The binder covers a largely helical surface of a LuxR family transcriptional regulator from Pandoraea, where a cluster of tyrosines lies among leucines and positively charged side chains. It is a nanobody, and it reaches this surface with its three variable loops, CDR1, CDR2 and CDR3. All structures and changes in binding described here are computed from predicted interfaces, not measured.

Target sequence: MTIKVIIADDHPIVRLGIRLMLKDRLNVEIVGEASDSSELIAQLGKMPCDVIITDYSMPGGSYKDGLYLISYIRRYYPDVKVVVLTMLENLAILRSMLKLGVHSILSKSDDQERIAEAVTVVADGSHYVPATLAARLNQASSDESWGGEAPLLSAREVEVVRLFVSGMTITEIAARLNRSIKTVSSQKNNAMRKLGIGRDVDLYKYATRSGIG

Starting nanobody: EVQVVESGGGLVQPGGSLRLSCAASGFSENILEIVMAWYRQAPGNQHERVAIIFSNGRTEYRDSVKGRFTISRDNAKNTGYLQMNSLKSEDTAVYYCATEVWDSLLSYEPKIYWGQGTQVTVSS

A model of the two together, with the target as the first chain:
């Protein structure tokens, strides 16, 4: 039984590295590669796929990226197993991926050698999160539960934060996204409230550490 | 405002056919994808997805209706259809059209617009 895999990442070197990690696995077949969400969704519609290995951030596609793309795939391709390989360290976003039903999260910096094992484990519907990441997720949840749980940013809130920290004003973001200034301001304010951030400078710092940007 | 209106339900004998229609209107210009689906709910049961059609024409069906039901859409009329053939008593349910809208202004969840439901009853 061959596990059919699609690799999605906007960096060709990352896709090559994943391909090399899988090349000696006789039970794994790479059936496609994608550099953005449009290519990924097109391939999912054309061919059988058991597992995708995807980056969280892949700009430029019609289905966006991040939690938006993951939610779309989980909703309409529920039999496809999702492995996220990412540089992200933001625990709230990582928990959101798990809540959406992502089967594995691997760090690009720490966990690349685990890709073949993760693919094999998730192919039958099991979840694979490395012990160190699982410990971080559990510890942060415990710390938050006695004082409250860190809230999840919606895809729209992430989108607004990305544009804001890139230097755009609320008015410019509203025009670019075809939203009212009131809506964009509310989305930024909601994001800041969810993160416990009271100043814009702290939002820039958060975005830098979290890989939102 | 997005509106979804179903029609075509009714009472039919086993082995009969019905064609359900789902007219959708009021979409904004920020739409990335519109997905049309039919769900059904029998009394005492959870609702279940019966068929789904994507804007590119790809379709999926629940196993229990494959070969008997056909979903289609007319993009010019913004209307979806469910042709139900070889109806069985277990197909008796309220059928709901869902229009699942993905736009650039939404969060990471689609906005789902439901019709009011149309009763399909298969009885001898």
């Amino acid at each position: 039984m061959t596990i059919k895999v699609i690799i999605a990442d906007d960096h060709p070197i990352v896709r090559l590295g994943i391909r090399l990690m899988l090349k000696d696995r006789l039970n794994v077949e790479i059936v496609g590669e994608a550099s953005d969400s449009s290519e990924l969704i097109a391939q999912l519609g054309k061919m059988p796929c058991d597992v995708i290995i995807t980056d969280y951030s892949m700009p430029g596609g019609s289905y966006k990226d991040g939690l938006y793309l993951i939610s779309y795939i989980r909703r309409y391709y529920p039999d496809v197993k999702v492995v996220v390989l990412t540089m992200l360290e933001n625990l709230a976003i990582l928990r959101s991926m798990l809540k959406l039903g992502v089967h594995s999260i691997l760090s690009k910096s720490d966990d690349q050698e685990r890709i073949a094992e993760a693919v094999t484990v998730v192919a039958d519907g099991s979840h694979y999160v490395p012990a160190t990441l699982a410990a971080r997720l559990n510890q942060a949840s415990s710390d938050e539960s006695w004082g409250g749980e860190a809230p999840l940013l919606s895809a729209r809130e992430v989108e607004v934060v990305r544009l804001f920290v890139s230097g755009m004003t609320i008015t410019e973001i509203a025009a670019r996204l075809n939203r009212s200034i009131k809506t964009v301001s509310s989305q930024k304010n909601n994001a800041m409230r969810k993160l416990g951030i009271g100043r814009d400078v702290d939002l820039y710092k958060y975005a830098t550490r979290s890989g939102i940007g | 405002e997005v509106q979804v209106v179903e029609s075509g339900g009714g009472l039919v004998q086993p082995g009969g056919s019905l064609r359900l229609s789902c007219a959708a209107s009021g979409f904004s210009e920020n739409i990335l994808e519109i997905v049309m689906a039919w769900y059904r709910q029998a009394p005492g049961n959870q609702h279940e997805r019966v068929a789904i059609i994507f804007s590119n024409g790809r379709t999926e069906y629940r196993d229990s209706v494959k070969g008997r039901f056909t979903i289609s859409r007319d993009n010019a009329k913004n209307t979806g259809y469910l042709q139900m053939n070889s109806l069985k008593s277990e197909d008796t349910a309220v059928y709901y059209c869902a229009t699942e809208v993905w736009d650039s202004l939404l969060s990471y969840e689609p906005k789902i617009y439901w019709g009011q439901g149309t009763q399909v009853t298969v009885s001898s």

Residues are numbered sequentially along each chain, not by an antibody convention. In the starting design, the binder's Val35, Ile52, Phe54 and Trp102 gather around target Tyr76, while its Glu100 pairs with target Arg75. Each variant is made from the running best, initially this design, and is compared with it. Edits carry forward only when a variant becomes the running best.

## Variant 1: S107M and Y108R

What happens when the neighbouring CDR3 edits S107M and Y108R are made together?

The variant ranks far lower. Binder Tyr108 had rested against target Leu67, Tyr68, Leu100 and Ala155, with a backbone hydrogen bond to Ser71, while binder Ser107 only grazed Tyr68. After the edits, the nanobody cannot be placed reliably. An arginine may be unwelcome on this positively charged surface, but its effect cannot be separated from the methionine's.

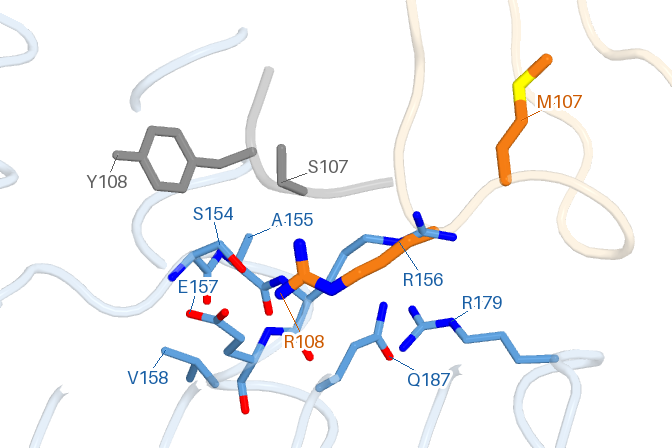
S107M and Y108R are laid onto the earlier pose near target Ala155, Arg156 and Arg179, with old side chains gray, new ones orange and target residues blue. These views use one predicted model apiece and draw its polar contacts as dashes; the discussion ignores those that don't recur across predictions.

## Variant 2: E33K

How does the charge reversal E33K in CDR1 fare?

It is predicted to be severely damaging. Binder Glu33 donates no hydrogen of its own but can accept one, and it bonds to target Tyr63 in this way. With lysine, no dependable pose emerges. Lysine's charged amine cannot act as an acceptor, so both the lost bond and the added positive charge may contribute.

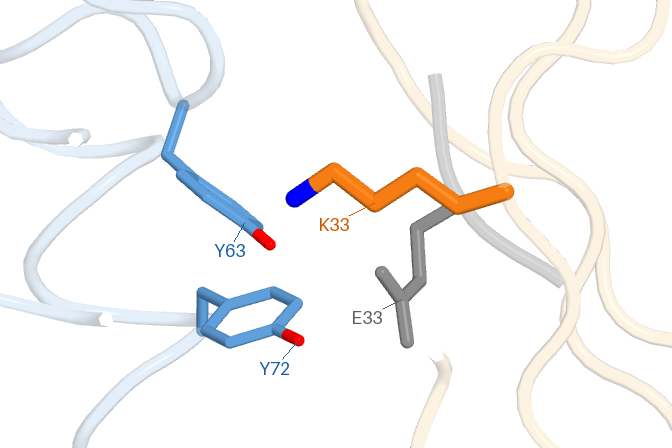
E33K is laid onto the earlier pose beside target Tyr63 and Tyr72.

## Variant 3: N30T

Does N30T, also in CDR1, alter the ranking?

The ranking is essentially unchanged. Neither asparagine nor threonine keeps a lasting contact with the target, which probably explains the tolerance. Elsewhere, binder Trp102 picks up packing against target Arg75, without evident benefit.

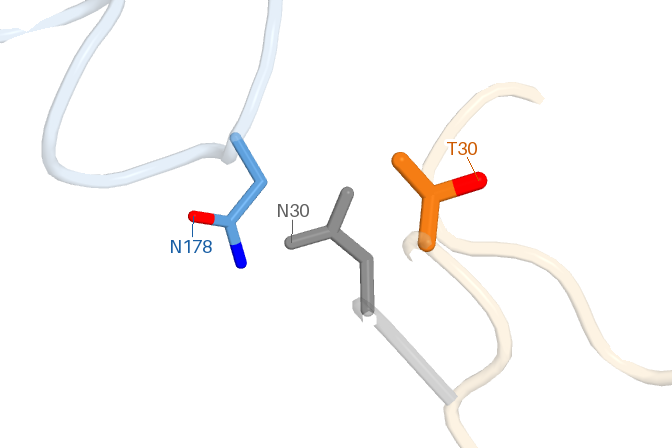
N30T is shown with target Asn178.

## Variant 4: Y108D

What follows when Y108D replaces an aromatic ring in CDR3 with a small acid?

The edit is predicted to be tolerated, with no clear gain or loss. Binder Asp108 keeps the packing against target Leu67 and the backbone hydrogen bond to Ser71, but gives up the tyrosine's contacts with Tyr68, Leu100 and Ala155. The ring appears dispensable, or perhaps a negative charge on this basic surface offsets its loss.

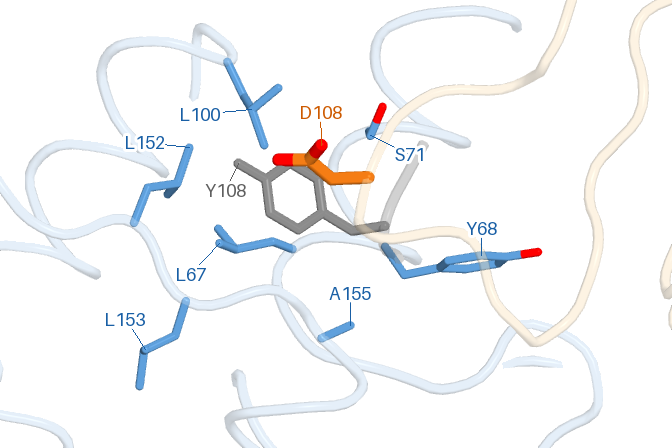
Y108D is shown among target Leu67, Tyr68, Ser71 and Leu100.

## Variant 5: K111D

How does computed binding respond to K111D, a charge reversal in CDR3?

It goes up, and this variant becomes the running best. Binder Lys111 had no stable partner, whereas Asp111 forms a salt bridge with target Arg156. The gain could come from that attraction, from removing a positive charge near the arginine, or from both.

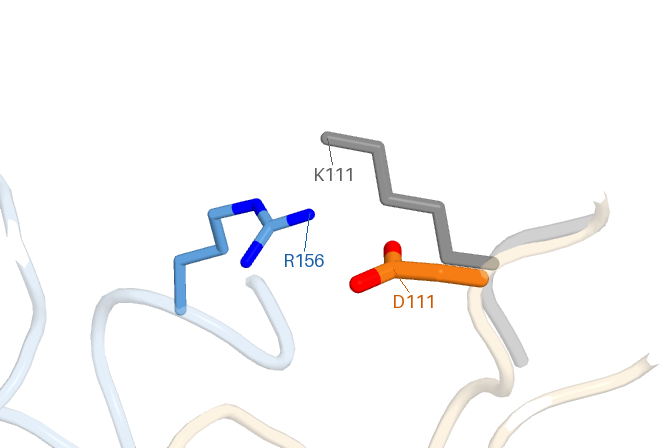
K111D is shown beside target Arg156, with the old binder laid onto the new pose.

## Variant 6: L105D

With Asp111 in place, what does L105D do in CDR3?

It leaves computed binding about level. Binder position 105 makes no persistent target contact as either leucine or aspartate. Extra negative charge seems to achieve little by itself at this position.

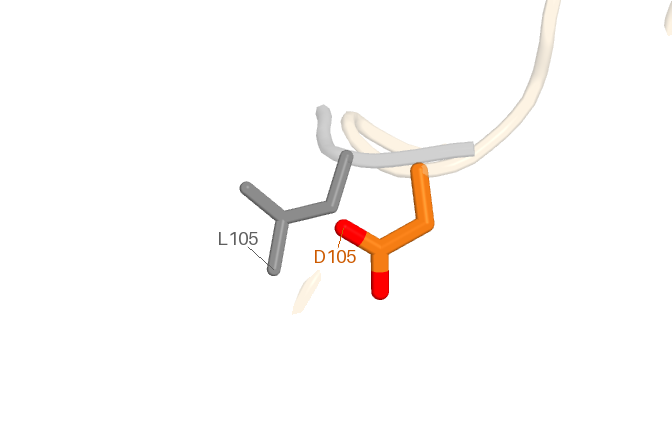
L105D is shown with the old binder laid onto the new pose and no target residue near enough to draw.

## Variant 7: R58W

Where does a variant carrying R58W in CDR2 rank?

It ranks lower than the running best. Binder Arg58 lies against target Gly45 and Tyr77 and hydrogen-bonds to that tyrosine. Tryptophan contacts Gly45 and Lys46 but lets go of Tyr77. Losing the arginine's long, polar reach is a plausible cause, and new packing between binder Glu100 and target Tyr76 does not make up the difference.

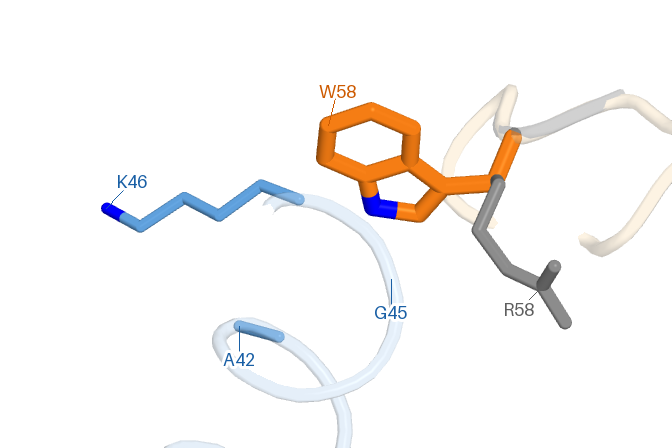
R58W is shown near target Ala42, Gly45 and Lys46, with the old binder laid onto the new pose.

## Variant 8: R58Y and D111I

What comes of combining R58Y in CDR2 with D111I in CDR3?

The pair underperforms badly in silico. Like tryptophan, binder Tyr58 contacts target Gly45 and Lys46 and loses Tyr77. Binder Ile111 gives up the salt bridge to target Arg156 without finding another partner, and the whole pose shifts. Loosening both places at once may explain the size of the drop, though neither edit is tested alone.

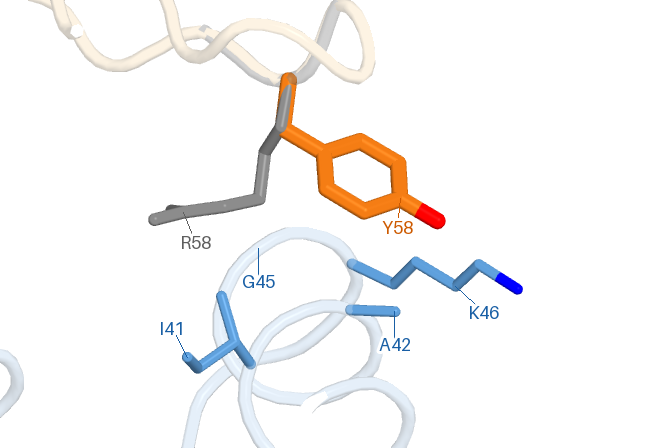
R58Y is shown near target Ile41, Gly45 and Lys46, with the old binder laid onto the new pose.

## Variant 9: S104Q and L106E

How do the CDR3 edits S104Q and L106E perform together?

They perform about as well as the running best in silico. Binder Ser104's backbone hydrogen bond to target Lys64 gives way to a faint contact from glutamine. At binder position 106, leucine brushes target Arg156 and glutamate brushes Lys64. This stretch of the loop appears to contribute little through its side chains.

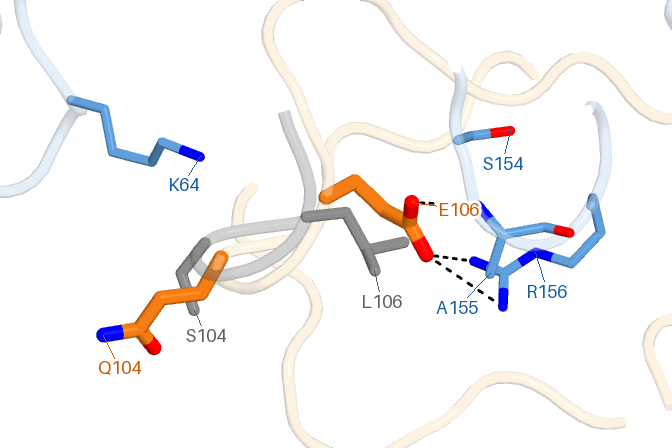
S104Q and L106E are shown near target Lys64 and Arg156, with the old binder laid onto the new pose.

## Variant 10: L32I and L105D

What is the effect of L32I in CDR1 together with L105D in CDR3?

The combination is predicted to be advantageous, so both edits join K111D in the running best. Binder Leu32 had been packing against target Lys64 and Tyr68, while Ile32 sits against Tyr63 and Tyr68. Binder Asp105 still has no steady partner. Because L105D alone was neutral on the same background, L32I is the likelier source of the gain, perhaps because its branching fits the tyrosine rings better.

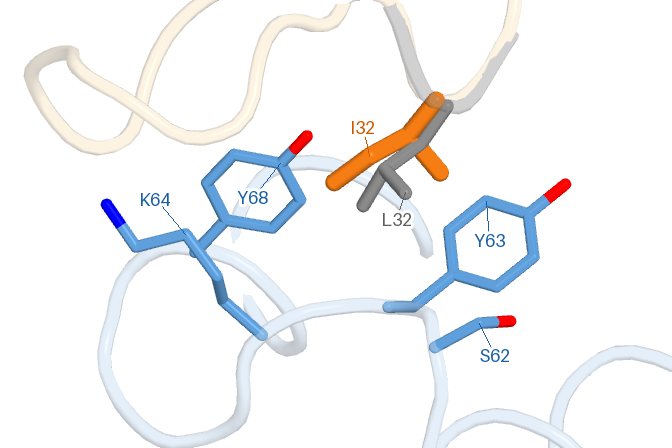
L32I is shown beside target Tyr63, Lys64 and Tyr68, with the old binder laid onto the new pose.

## Variant 11: L106S

Does shrinking a CDR3 side chain through L106S matter?

Computed binding hardly moves. In the running best, binder Leu106 makes a backbone hydrogen bond to target Lys64, whereas serine only skims Lys64 and Tyr68. Neither that bond nor the leucine's bulk seems essential.

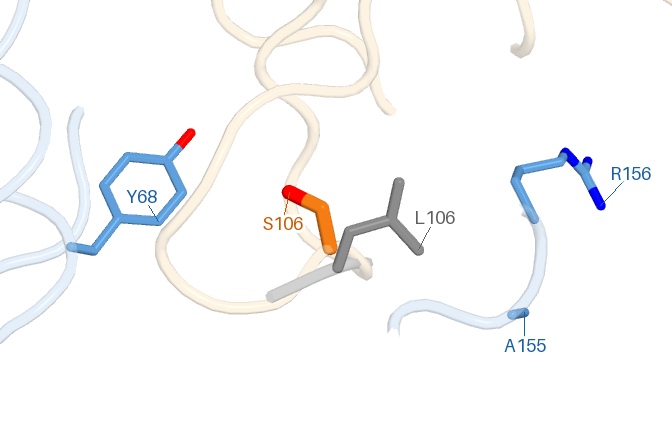
L106S is shown with target Tyr68, Ala155 and Arg156.

## Variant 12: E100Y and D111Q

What happens when E100Y and D111Q replace two CDR3 acids with neutral residues?

Computed binding goes down sharply. Binder Glu100 had formed a salt bridge with target Arg75 and a hydrogen bond to Tyr76. Binder Asp111 had paired with and packed against target Arg156, also hydrogen-bonding to Ser154. The variant has no trustworthy pose. Lost charge pairing is a reasonable explanation, as is crowding by the new tyrosine, but the edits' shares are unresolved.

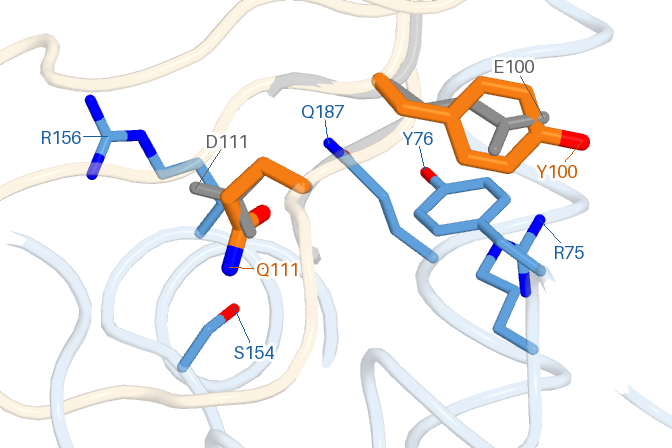
E100Y and D111Q are laid onto the earlier pose near target Arg75, Tyr76, Ser154 and Arg156.

## Variant 13: V35T

How does the design respond to V35T in CDR1?

It ranks far lower. Binder Val35 presses against target Tyr76, and with threonine the complex is no longer predicted with confidence. Threonine has nearly the same shape but swaps a methyl for a hydroxyl, suggesting that this spot beside the aromatic ring needs a nonpolar surface.

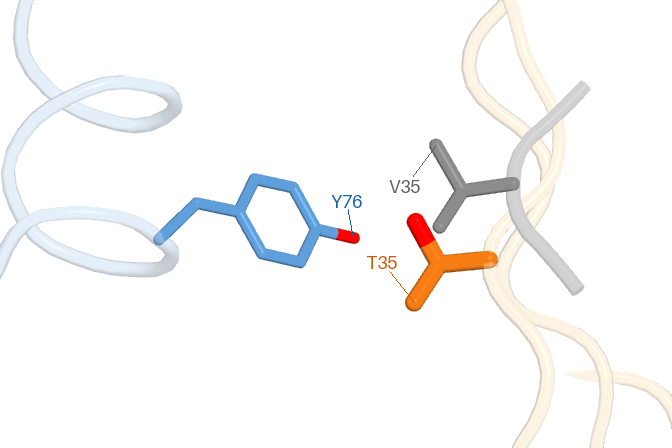
V35T is shown beside target Tyr76.

## Variant 14: R58S and L106V

How does R58S in CDR2 fare alongside L106V in CDR3?

Together they are predicted to be highly damaging. Binder Ser58 scarcely reaches target Gly45 and loses Tyr77. Binder Val106 trades the backbone hydrogen bond to target Lys64 for glancing contacts with Lys64 and Arg156. The binder's framework Trp114 also loses its hydrogen bond to target Ser186. Position 58 is the stronger suspect, given the tolerance of L106S, but this pair does not isolate it.

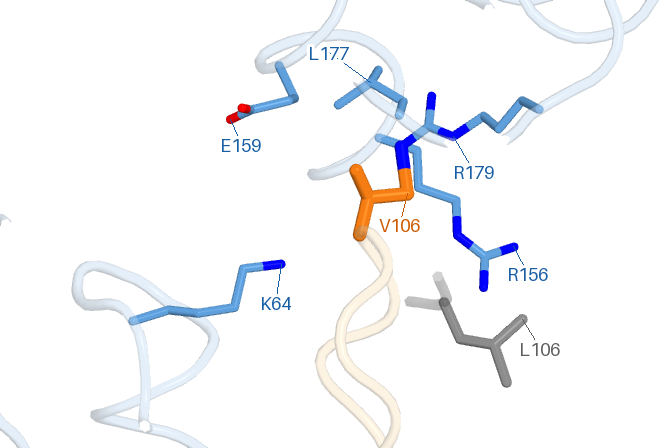
L106V is shown near target Lys64 and Arg156, with the old binder laid onto the new pose.

## Variant 15: D103Y and L106Y

What do two new CDR3 tyrosines, from D103Y and L106Y, do to the ranking?

They leave it about the same. At binder position 103, a salt bridge to target Arg156 becomes packing against that residue. Binder Tyr106 loses the backbone bond to target Lys64 and only lightly meets Lys64 and Leu152. Meanwhile, binder Asp105 gains a backbone hydrogen bond to Lys64, binder Ser107 settles against target Ser154, and binder Trp114 loses its bond to target Ser186. These changes may roughly cancel.

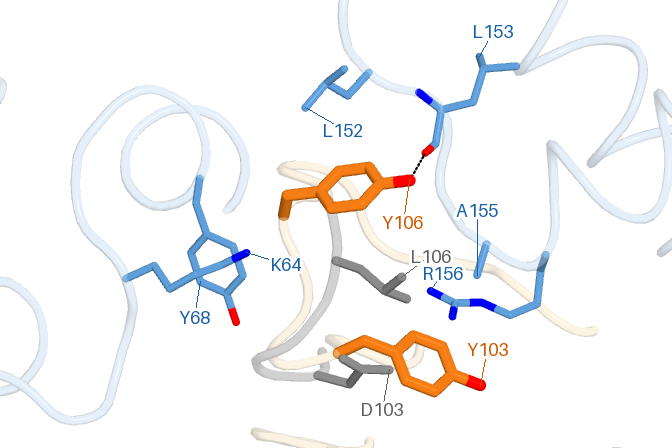
D103Y and L106Y are shown with target Lys64, Leu152 and Arg156.

## Variant 16: D111H

What does the single CDR3 edit D111H do?

It is predicted to be tolerated, ranking alongside the running best. Histidine keeps none of the aspartate's contacts with target Ser154 and Arg156. Binder Trp114 also loses its bond to target Ser186, and binder Gln116 its packing against target Ser180. The contacts do not explain this result, which suggests that K111D may have helped more by removing lysine than by adding a salt bridge.

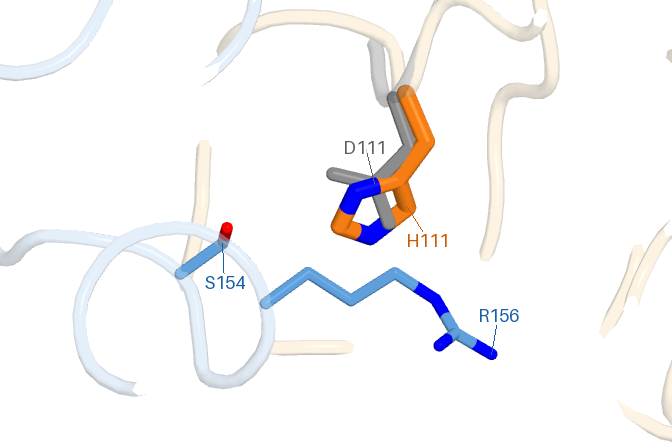
D111H is shown beside target Ser154 and Arg156.

## Variant 17: V35A

How does V35A, which puts a smaller nonpolar residue in CDR1, compare?

It underperforms by a wide margin in silico. Binder Val35 had packed against target Tyr76, while the alanine variant yields no reliable placement. Alanine is probably too short to fill the space. Taken with V35T, this implies that both size and nonpolar character matter here.

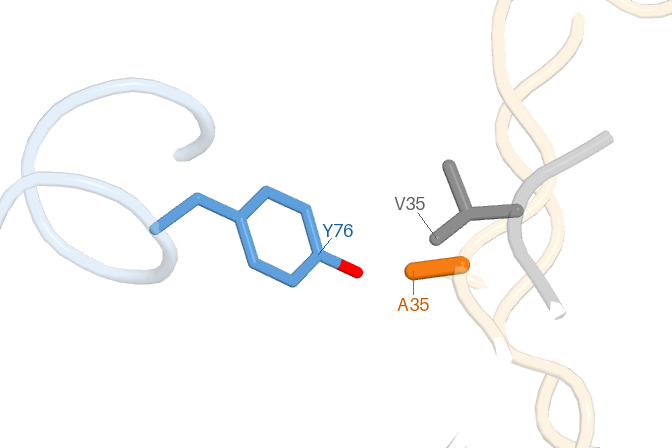
V35A is shown beside target Tyr76.

## Variant 18: D105K and E109L

What results from making D105K and E109L in CDR3?

Computed binding stays roughly where it was. Binder Lys105 grazes target Lys64, where aspartate had no stable contact. Binder Leu109 loses the glutamate's salt bridge to target Arg193 but packs against Asn190 and Arg193 as well as Lys194. Binder Pro110 gains a backbone hydrogen bond to target Asn190 and binder Tyr113 meets target Arg156, while binder Asp111 loses its bond to target Ser154 and its packing against Arg156. The new contacts plausibly balance the lost ones.

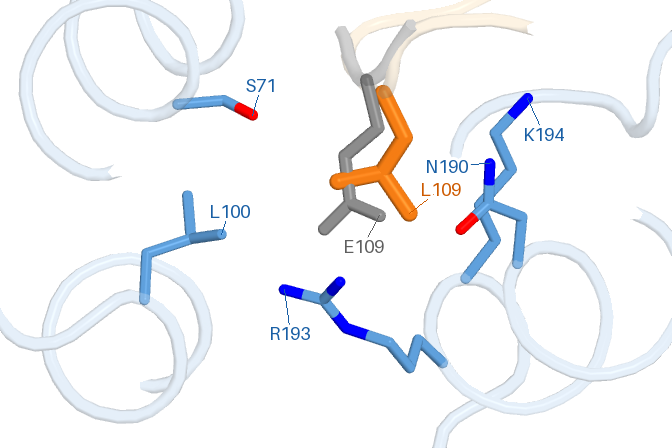
E109L is shown with target Asn190, Arg193 and Lys194.

## The overall best design

Variant 10, carrying L32I, L105D and K111D, is the overall best. It ranks far higher than the start, and its interface is predicted with moderate confidence.

Final nanobody: EVQVVESGGGLVQPGGSLRLSCAASGFSENIIEIVMAWYRQAPGNQHERVAIIFSNGRTEYRDSVKGRFTISRDNAKNTGYLQMNSLKSEDTAVYYCATEVWDSDLSYEPDIYWGQGTQVTVSS

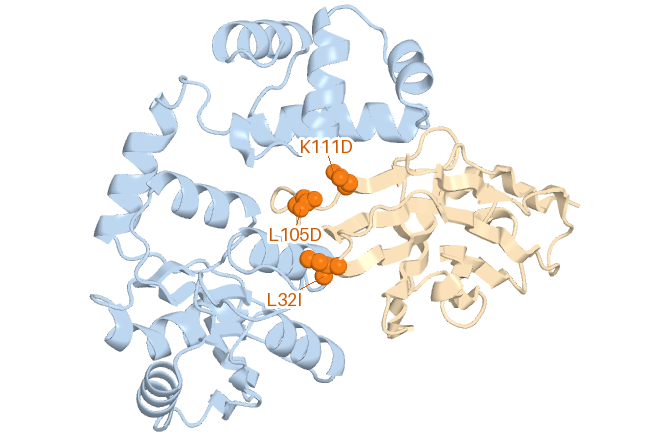
The whole final complex is shown with the target pale blue, the binder pale orange and side chains that differ from the start as orange spheres.

## What this target wants from a binder

The predictions favor close nonpolar packing around the target's tyrosines. Binder Val35, Ile52, Phe54 and Trp102 surround target Tyr76. Of these, only Val35 is varied, and it accepts neither the polar threonine nor the smaller alanine. Isoleucine appears preferable to leucine at binder position 32, against target Tyr63 and Tyr68.

Around that core, the predictions favor binder Glu33 bonding to target Tyr63 and Tyr72, and binder Arg58 reaching target Tyr77. Binder Glu100 opposite target Arg75 is also worth keeping, although the evidence comes from a paired edit. Near target Arg156, binder position 111 does well with aspartate or histidine.

Binder positions 30, 103 to 106 and 109 leave room for variation, and position 108 accepts aspartate as well as tyrosine. The changes to avoid are lysine at 33 or 111, the S107M and Y108R pair, replacing Arg58 with a residue that loses target Tyr77, and making Val35 smaller or more polar.